# Shaping a nanobody against a gamma-glutamylcyclotransferase family protein

The target was a gamma-glutamylcyclotransferase family protein from Desulfobulbaceae, or possibly one domain of it.

Target sequence: MHYLVFVYGTLKKGFSNHRLLTGAEFVGAAQTLEKFAMYYSTGTPIVLKEEAVSPIFGELYRVDEKILAALDSLEGHPDWYRREQVDISVDDGGQGKRLETAWLYFSLDKRGMLVPSGKFLSEVEPQW

The binder was a 112-residue nanobody with this starting sequence: EVQLVESGGGLVQAGGSLRLSCVASGIIIEDRVMAWYRQPPGNERDWVATIRRDGTPAADSVKGRFTVSRDNAKNTLYLQMNSLEPEDTATYYCWDLENLIWGQGTLVTVSS

Predicted structure:
Amino acid sequence: MHYLVFVYGTLKKGFSNHRLLTGAEFVGAAQTLEKFAMYYSTGTPIVLKEEAVSPIFGELYRVDEKILAALDSLEGHPDWYRREQVDISVDDGGQGKRLETAWLYFSLDKRGMLVPSGKFLSEVEPQW
Amino acid sequence: EVQLVESGGGLVQAGGSLRLSCVASGIIIEDRVMAWYRQPPGNERDWVATIRRDGTPAADSVKGRFTVSRDNAKNTLYLQMNSLEPEDTATYYCWDLENLIWGQGTLVTVSS
Repeated sequence: MHYLVFVYGTLKKGFSNHRLLTGAEFVGAAQTLEKFAMYYSTGTPIVLKEEAVSPIFGELYRVDEKILAALDSLEGHPDWYRREQVDISVDDGGQGKRLETAWLYFSLDKRGMLVPSGKFLSEVEPQW
Repeated sequence: EVQLVESGGGLVQAGGSLRLSCVASGIIIEDRVMAWYRQPPGNERDWVATIRRDGTPAADSVKGRFTVSRDNAKNTLYLQMNSLEPEDTATYYCWDLENLIWGQGTLVTVSS
């Protein structure tokens, strides 16, 4: 069984946790249709469902049950982060953009500084 | 080949403490995301706690009682379990999230 997962942080290509997606299919660069709020603290972004600031930008992956369990462990789902289905616009590289529904890990706690752009760019530099 | 070997399980009275060990070979655990899971008798595996660069999140049922740590020199992951309850009775597994590899588990039995 396969699942669509939207990643916006350290799971993205080139970031520290991307190895957890080994064996997953990269579907494309993506963004949320609905607006949320991204915050950043000490190398890690979070996204809050209840604040509407910007679309969240990231990447869409197709994963199996084993990889989904690993992502749940990384995020402490459901007690630390809680994943929910959201609408995603994805660019899969050839035929324009399409709409998908995918899992997104929302933080249950606000922390850090607002990232108004909704784009997580670096683990080692300020996002502003 | 990656191998994870848990140890330190046993019988303990409620309110007691245990420290579980997970010795890794074939990987270097420093800075690696790893987790502890447990499987109560007759039940599914439940997430217990994760160690990651920016924290060590734990399930609500064990928060404040269980602590994950590692000793990089020994390539060993630990689970310190305090204030044990009978409901903590389970086989405990460590898990390498990157390779999706489980250990064989160590049994913890908490008597009332």

The site included the target's helical residues R19, L20, K66, A69, A70 and D72 to E75, loop residues such as G76, D79 and W80, and T44 on a strand. Both chains are numbered sequentially, not by an antibody scheme, and residues belong to the binder unless assigned to the target.

Every structure and binding effect described here was predicted by computation, not measured. Each step applied one or more swaps to the parent, the best design up to that point.

## CDR2 and the target loop

Step 1 combined P57V+A59S in CDR2, where P57 lay against target W80 and A59 grazed target D79. Predicted affinity decreased, and the parent was kept. Both new residues had the same partners as before, but R52 lost its salt bridge to target E75 and its contact with target W80. That indirect loss may have been the cost, though neither swap could be singled out.

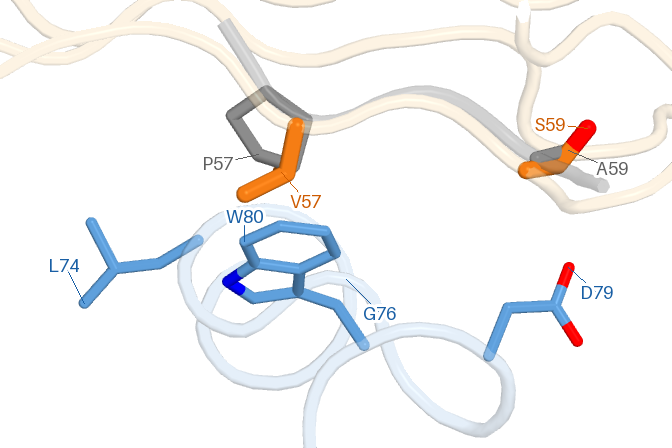
P57V+A59S near target L74, G76, D79 and W80, with old side chains in gray, new ones in orange and target residues in blue. In every panel, a dashed line is a polar contact in that particular model; the text goes by what most predictions agree on, which may be fewer bonds.

Step 2, P57W, replaced only the proline resting on target W80. The modelled interaction got much weaker, and the swap was dropped. The variant could not be placed reliably; perhaps a bulky indole did not fit where the compact proline ring had.

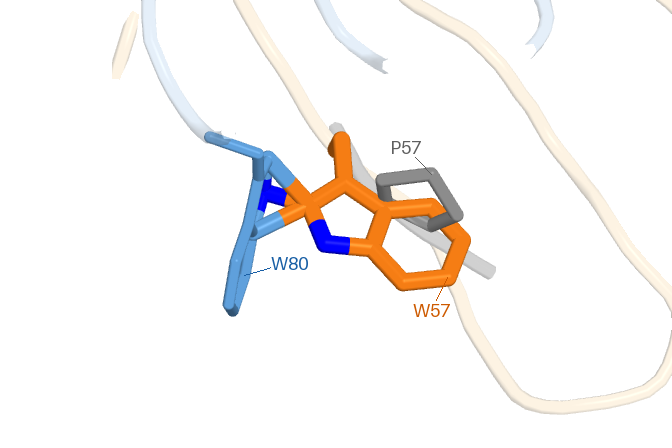
P57W beside target W80.

## The helical face and the surrounding binder loops

Step 3 made L97P in CDR3, where leucine touched target L20, A70, S73 and L74. Predicted affinity increased, and this design became the parent. Proline retained only target L20 and A70. Around target S73, W95 took over hydrogen bonding from Y37, which now packed there in place of W47 and T50. Proline restricts the backbone, so it may have held the loop in a favorable shape despite covering less surface.

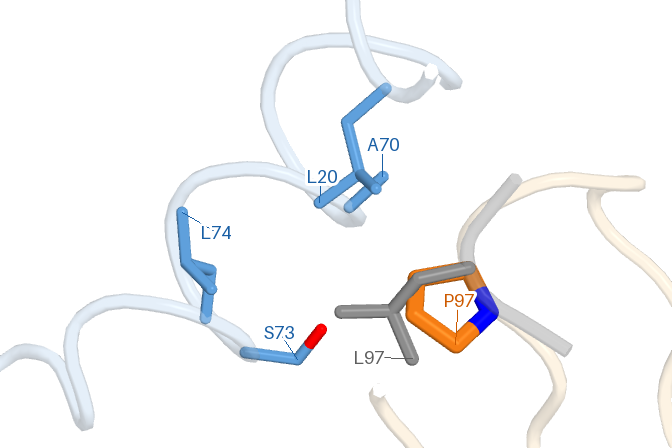
L97P with target L20, A70, S73 and L74.

Step 4 introduced D31G+A58V, at CDR1 and CDR2 positions without persistent target contact. The variant was expected to be a stronger binder, and both swaps were carried forward. Neither new residue engaged the target, so the contacts did not explain the gain or show which swap produced it.

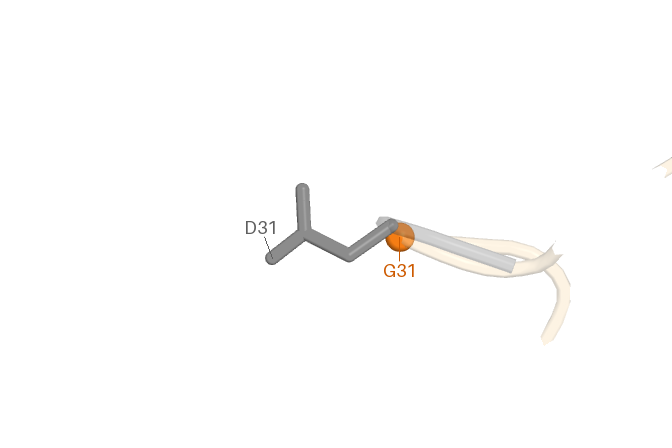
D31G, with no target residue near enough to draw.

Step 5 tried R52L in CDR2. The arginine hydrogen-bonded to the backbone of target L74, lay against target L74 and W80, and formed a salt bridge with target E75. Predicted affinity decreased sharply, so arginine stayed. No dependable binding arrangement emerged for the variant, plausibly because a leucine side chain offers neither charge nor a hydrogen-bond donor.

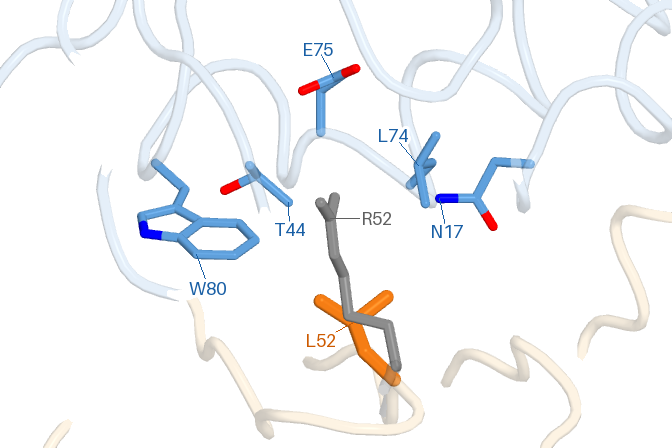
R52L among target N17, T44, L74, E75 and W80.

In step 6, I28S changed a CDR1 residue that had no lasting contact with the target. The modelled interaction got stronger, and S28 joined the parent. Serine made no lasting contact either, but W95 settled against target A69 and L100 against target I67, suggesting an indirect adjustment of CDR3.

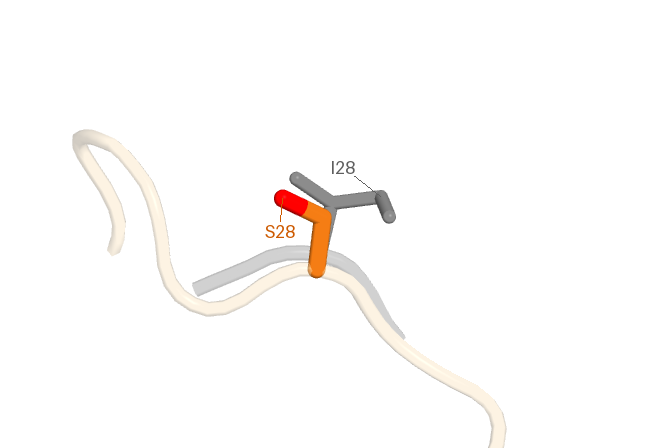
I28S, with no target residue within drawing distance.

Step 7, V33I, added a carbon to the CDR1 valine that rested on target L74. The result was expected to be a weaker binder and was set aside. Isoleucine still touched that leucine, but R52 lost its salt bridge to target E75, D54 its hydrogen bond to target T44, and P97 its contact with target L20. The extra bulk may have nudged the surfaces apart.

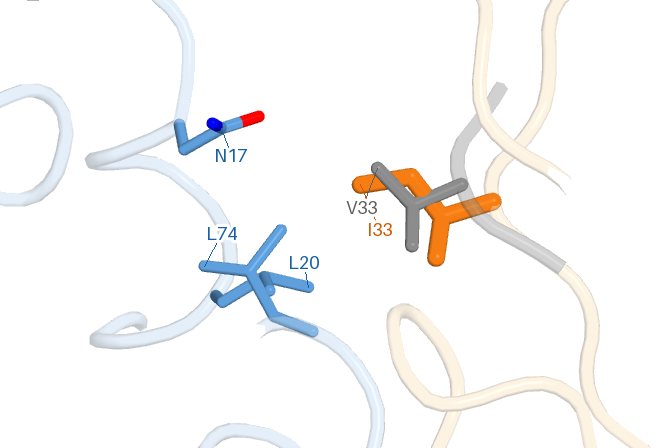
V33I with target N17, L20 and L74.

Step 8 made P97A, removing the ring that met target L20 and A70. The modelled interaction got weaker, and proline was retained. Alanine reached only target A70; E98 picked up target L20, while the bridge from R52 to target E75 disappeared. With both a larger and a smaller residue faring worse, proline's shape or rigidity seemed to be what mattered.

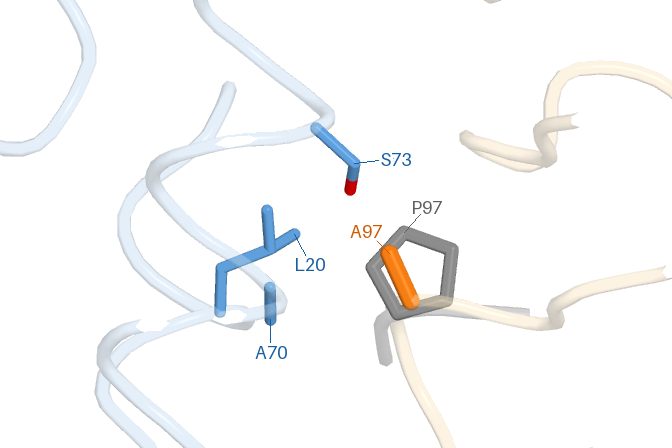
P97A with target L20, A70 and S73.

## Around target S73, L74 and E75

Step 9, R52K, kept the positive charge of the arginine that engaged target L74, E75 and W80. Predicted affinity decreased greatly, leaving the parent unchanged. Lysine preserved the hydrogen bond to the target L74 backbone and the contact with target W80, but lost the salt bridge and the packing against that leucine. Charge alone was apparently insufficient without arginine's reach and flat guanidinium group.

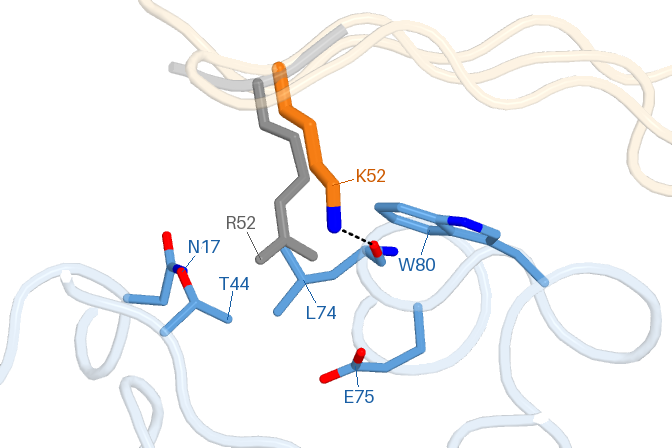
R52K among target N17, T44, L74, E75 and W80.

Step 10 tested R53G. This CDR2 arginine had paired with target E123 in the starting design but had no stable partner in the current parent. Predicted affinity stayed about the same, and the swap was not adopted. Glycine had no partner either, and L100 lost touch with target I67. The arginine side chain probably contributed little here.

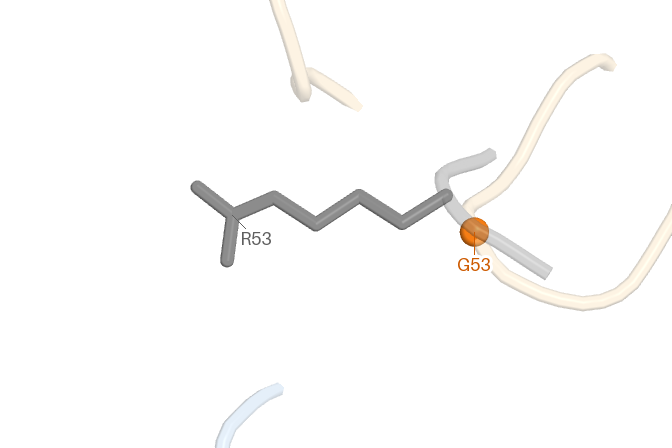
R53G, with no target residue close enough to appear.

Step 11 joined V33I+P97A, altering the valine on target L74 and the proline on target L20 and A70. This design was expected to be a much weaker binder and was discarded. I33 touched target L20 and L74, A97 touched only target A70, and R52 again lost its bridge to target E75. The penalties of the separate swaps seemed to accumulate: enlarging one residue did not offset shrinking the other.

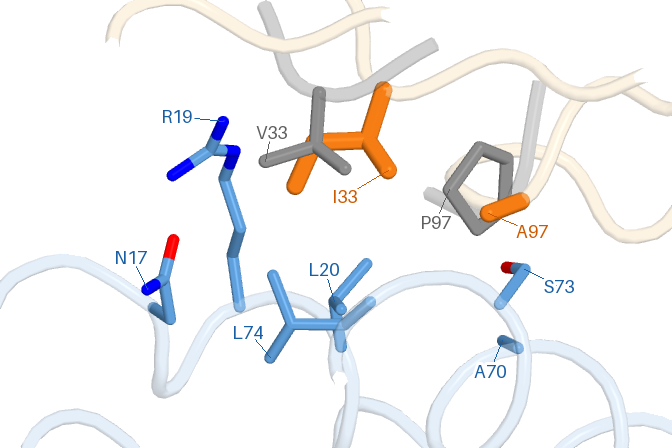
V33I+P97A with target N17, R19, L20, A70, S73 and L74.

In step 12, T50Q replaced the CDR2 threonine that hydrogen-bonded to the backbone of target S73. The modelled interaction got far weaker, so threonine remained. The variant's position on the target was uncertain. Glutamine can also form hydrogen bonds, but it was probably too long for such a close approach to the backbone.

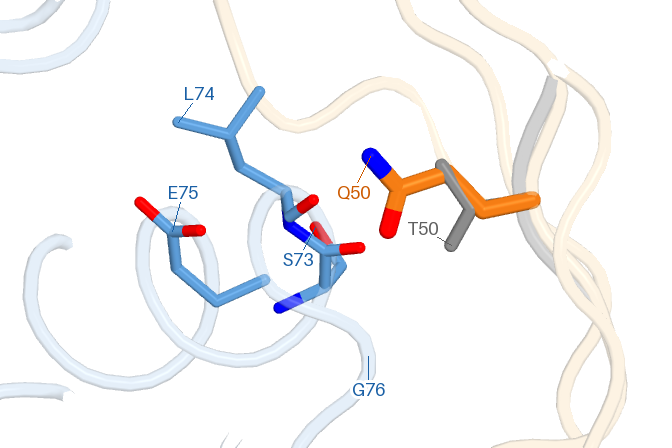
T50Q, overlaid on the parent's pose, with target S73, L74, E75 and G76.

## CDR3 along the target helices

Step 13 made E98N. In the parent, E98 lay against target R19 and formed a salt bridge with it. A large decrease in predicted affinity ruled the swap out. Asparagine still touched that arginine and hydrogen-bonded to it, but the binder's R32 now sat near the same positive charge, and L100 left target I67. A neutral amide likely could neither replace the ion pair nor offset the repulsion.

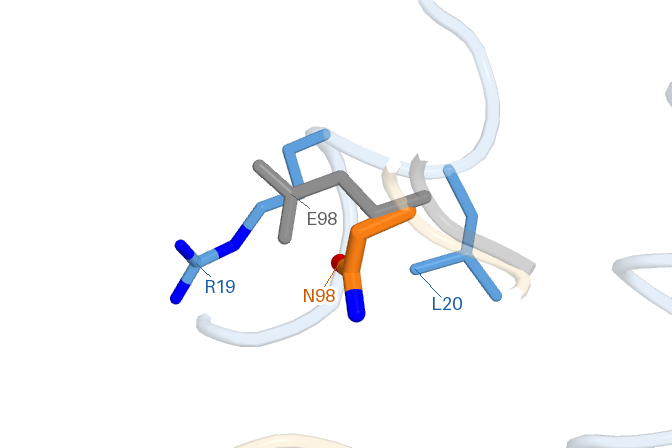
E98N beside target R19 and L20.

Step 14, E98W, put an aromatic side chain in place of the glutamate paired with target R19. The variant was expected to be a far weaker binder, and glutamate was kept. Tryptophan lay against target R19 and L20, but the added packing apparently could not make up for the missing negative charge.

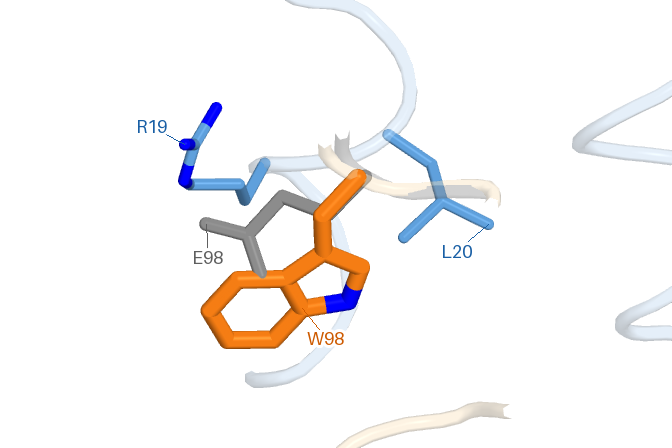
E98W beside target R19 and L20.

Step 15 introduced W95Y, where tryptophan covered target A69 and A70 and hydrogen-bonded to target S73. Predicted affinity increased, making this the new parent. Tyrosine packed against target A70 and S73 without that hydrogen bond, and L100 no longer touched target I67. The smaller ring may have sat more comfortably on the helix, although the contacts alone did not account for the gain.

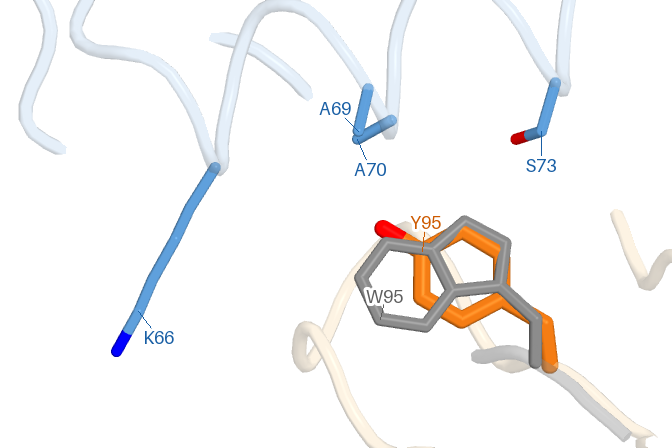
W95Y with target K66, A69, A70 and S73.

Step 16, L100Y, replaced a leucine that leaned on target K66. The modelled interaction was essentially unchanged, so the parent stood. Tyrosine hydrogen-bonded to the backbones of target L20 and T22 and touched target K66, I67 and A70. The cost of taking polar groups out of water may have cancelled the value of these contacts.

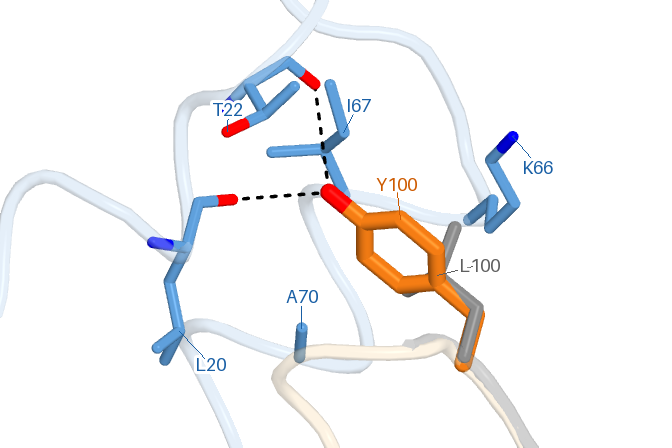
L100Y with target L20, T22, K66, I67 and A70.

## The flanks of target L74

Step 17 paired R52K+E98D, conserving the charges of the arginine on target L74, E75 and W80 and the glutamate on target R19. Predicted affinity decreased steeply, and neither swap was kept. Aspartate maintained its packing and salt bridge with target R19, whereas lysine retained only target W80. Given step 9, lysine was the likelier cause, but E98D was never tested alone.

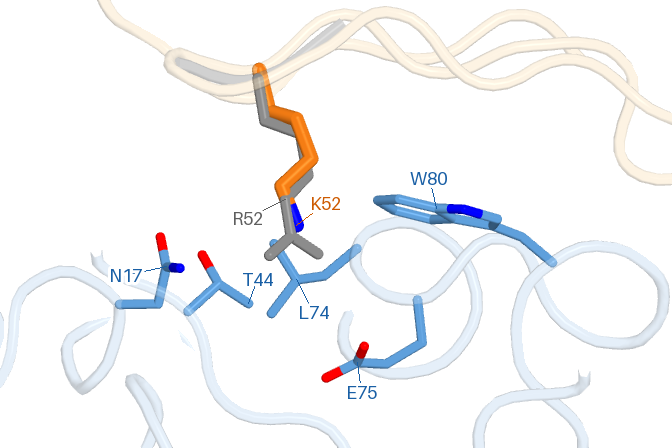
R52K with target N17, T44, L74, E75 and W80.

Step 18, V33Y+P57F, placed aromatic rings where valine met target L74 and proline met target W80. The modelled interaction got much weaker, and the pair was rejected. No trustworthy arrangement of the complex was obtained. Crowding would fit the earlier results at both positions, though either swap or both could have been responsible.

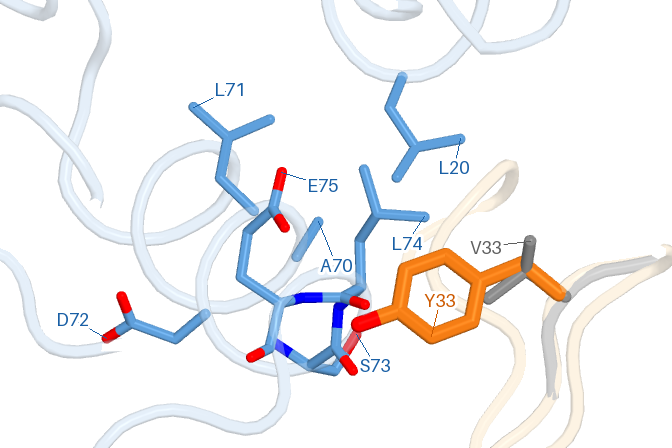
V33Y, overlaid on the parent's pose, with target L20 and A70 through E75.

Step 19 applied R52L to the current parent, whose arginine still engaged target L74, E75 and W80. As in step 5, the variant was expected to be a much weaker binder and was dropped. This time leucine could be placed, touching only target W80. Hydrophobic contact alone seemed a poor substitute for arginine's combination of packing and polar bonds.

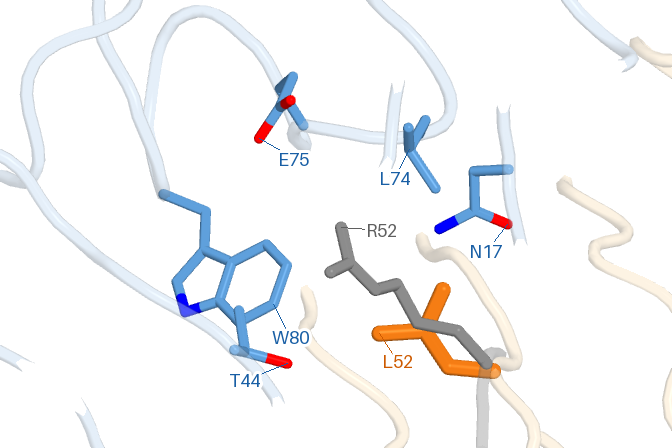
R52L with target N17, T44, L74, E75 and W80.

## The interface as a whole

The best design came from step 15 and carried I28S+D31G+A58V+W95Y+L97P. It was expected to be a much stronger binder than the starting nanobody, and its interface was modelled with confidence.

Final sequence: EVQLVESGGGLVQAGGSLRLSCVASGISIEGRVMAWYRQPPGNERDWVATIRRDGTPVADSVKGRFTVSRDNAKNTLYLQMNSLEPEDTATYYCYDPENLIWGQGTLVTVSS

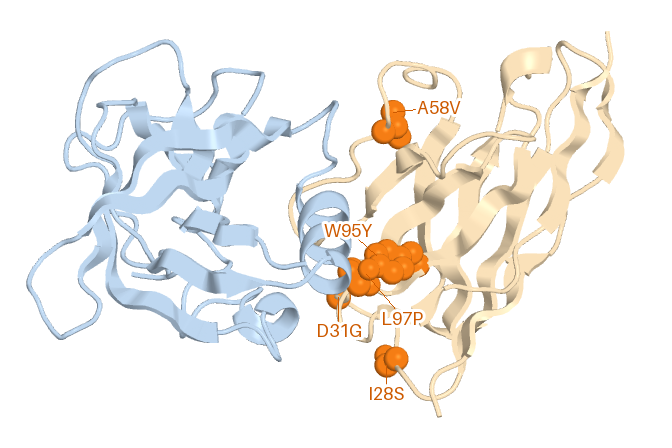
The final complex, with the target in pale blue, the binder in pale orange and side chains that differ from the start as orange spheres.

The predictions favored a binder with two charged anchors. Position 52 called for arginine, which bridged to target E75 while engaging target L74 and W80. Position 98 called for a negative charge facing target R19, with glutamate the supported choice. The short, polar T50 was preferred for bonding to the backbone of target S73. Framework Y37, W47 and D60 and the CDR2 residue D54 also made contacts but were never varied.

For packing, the predictions favored modest size and close fit: valine at 33 on target L74, proline at 57 on target W80, tyrosine at 95 on target A70 and S73, and proline at 97 on target A70. S28 and the G31 and V58 pair helped without steady contacts of their own, while positions 53 and 100 tolerated the swaps tried. By these predictions, the changes to avoid were added bulk at 33, 50 or 57, loss of the ring at 97, loss of the charge at 98, and replacement of R52, even by lysine.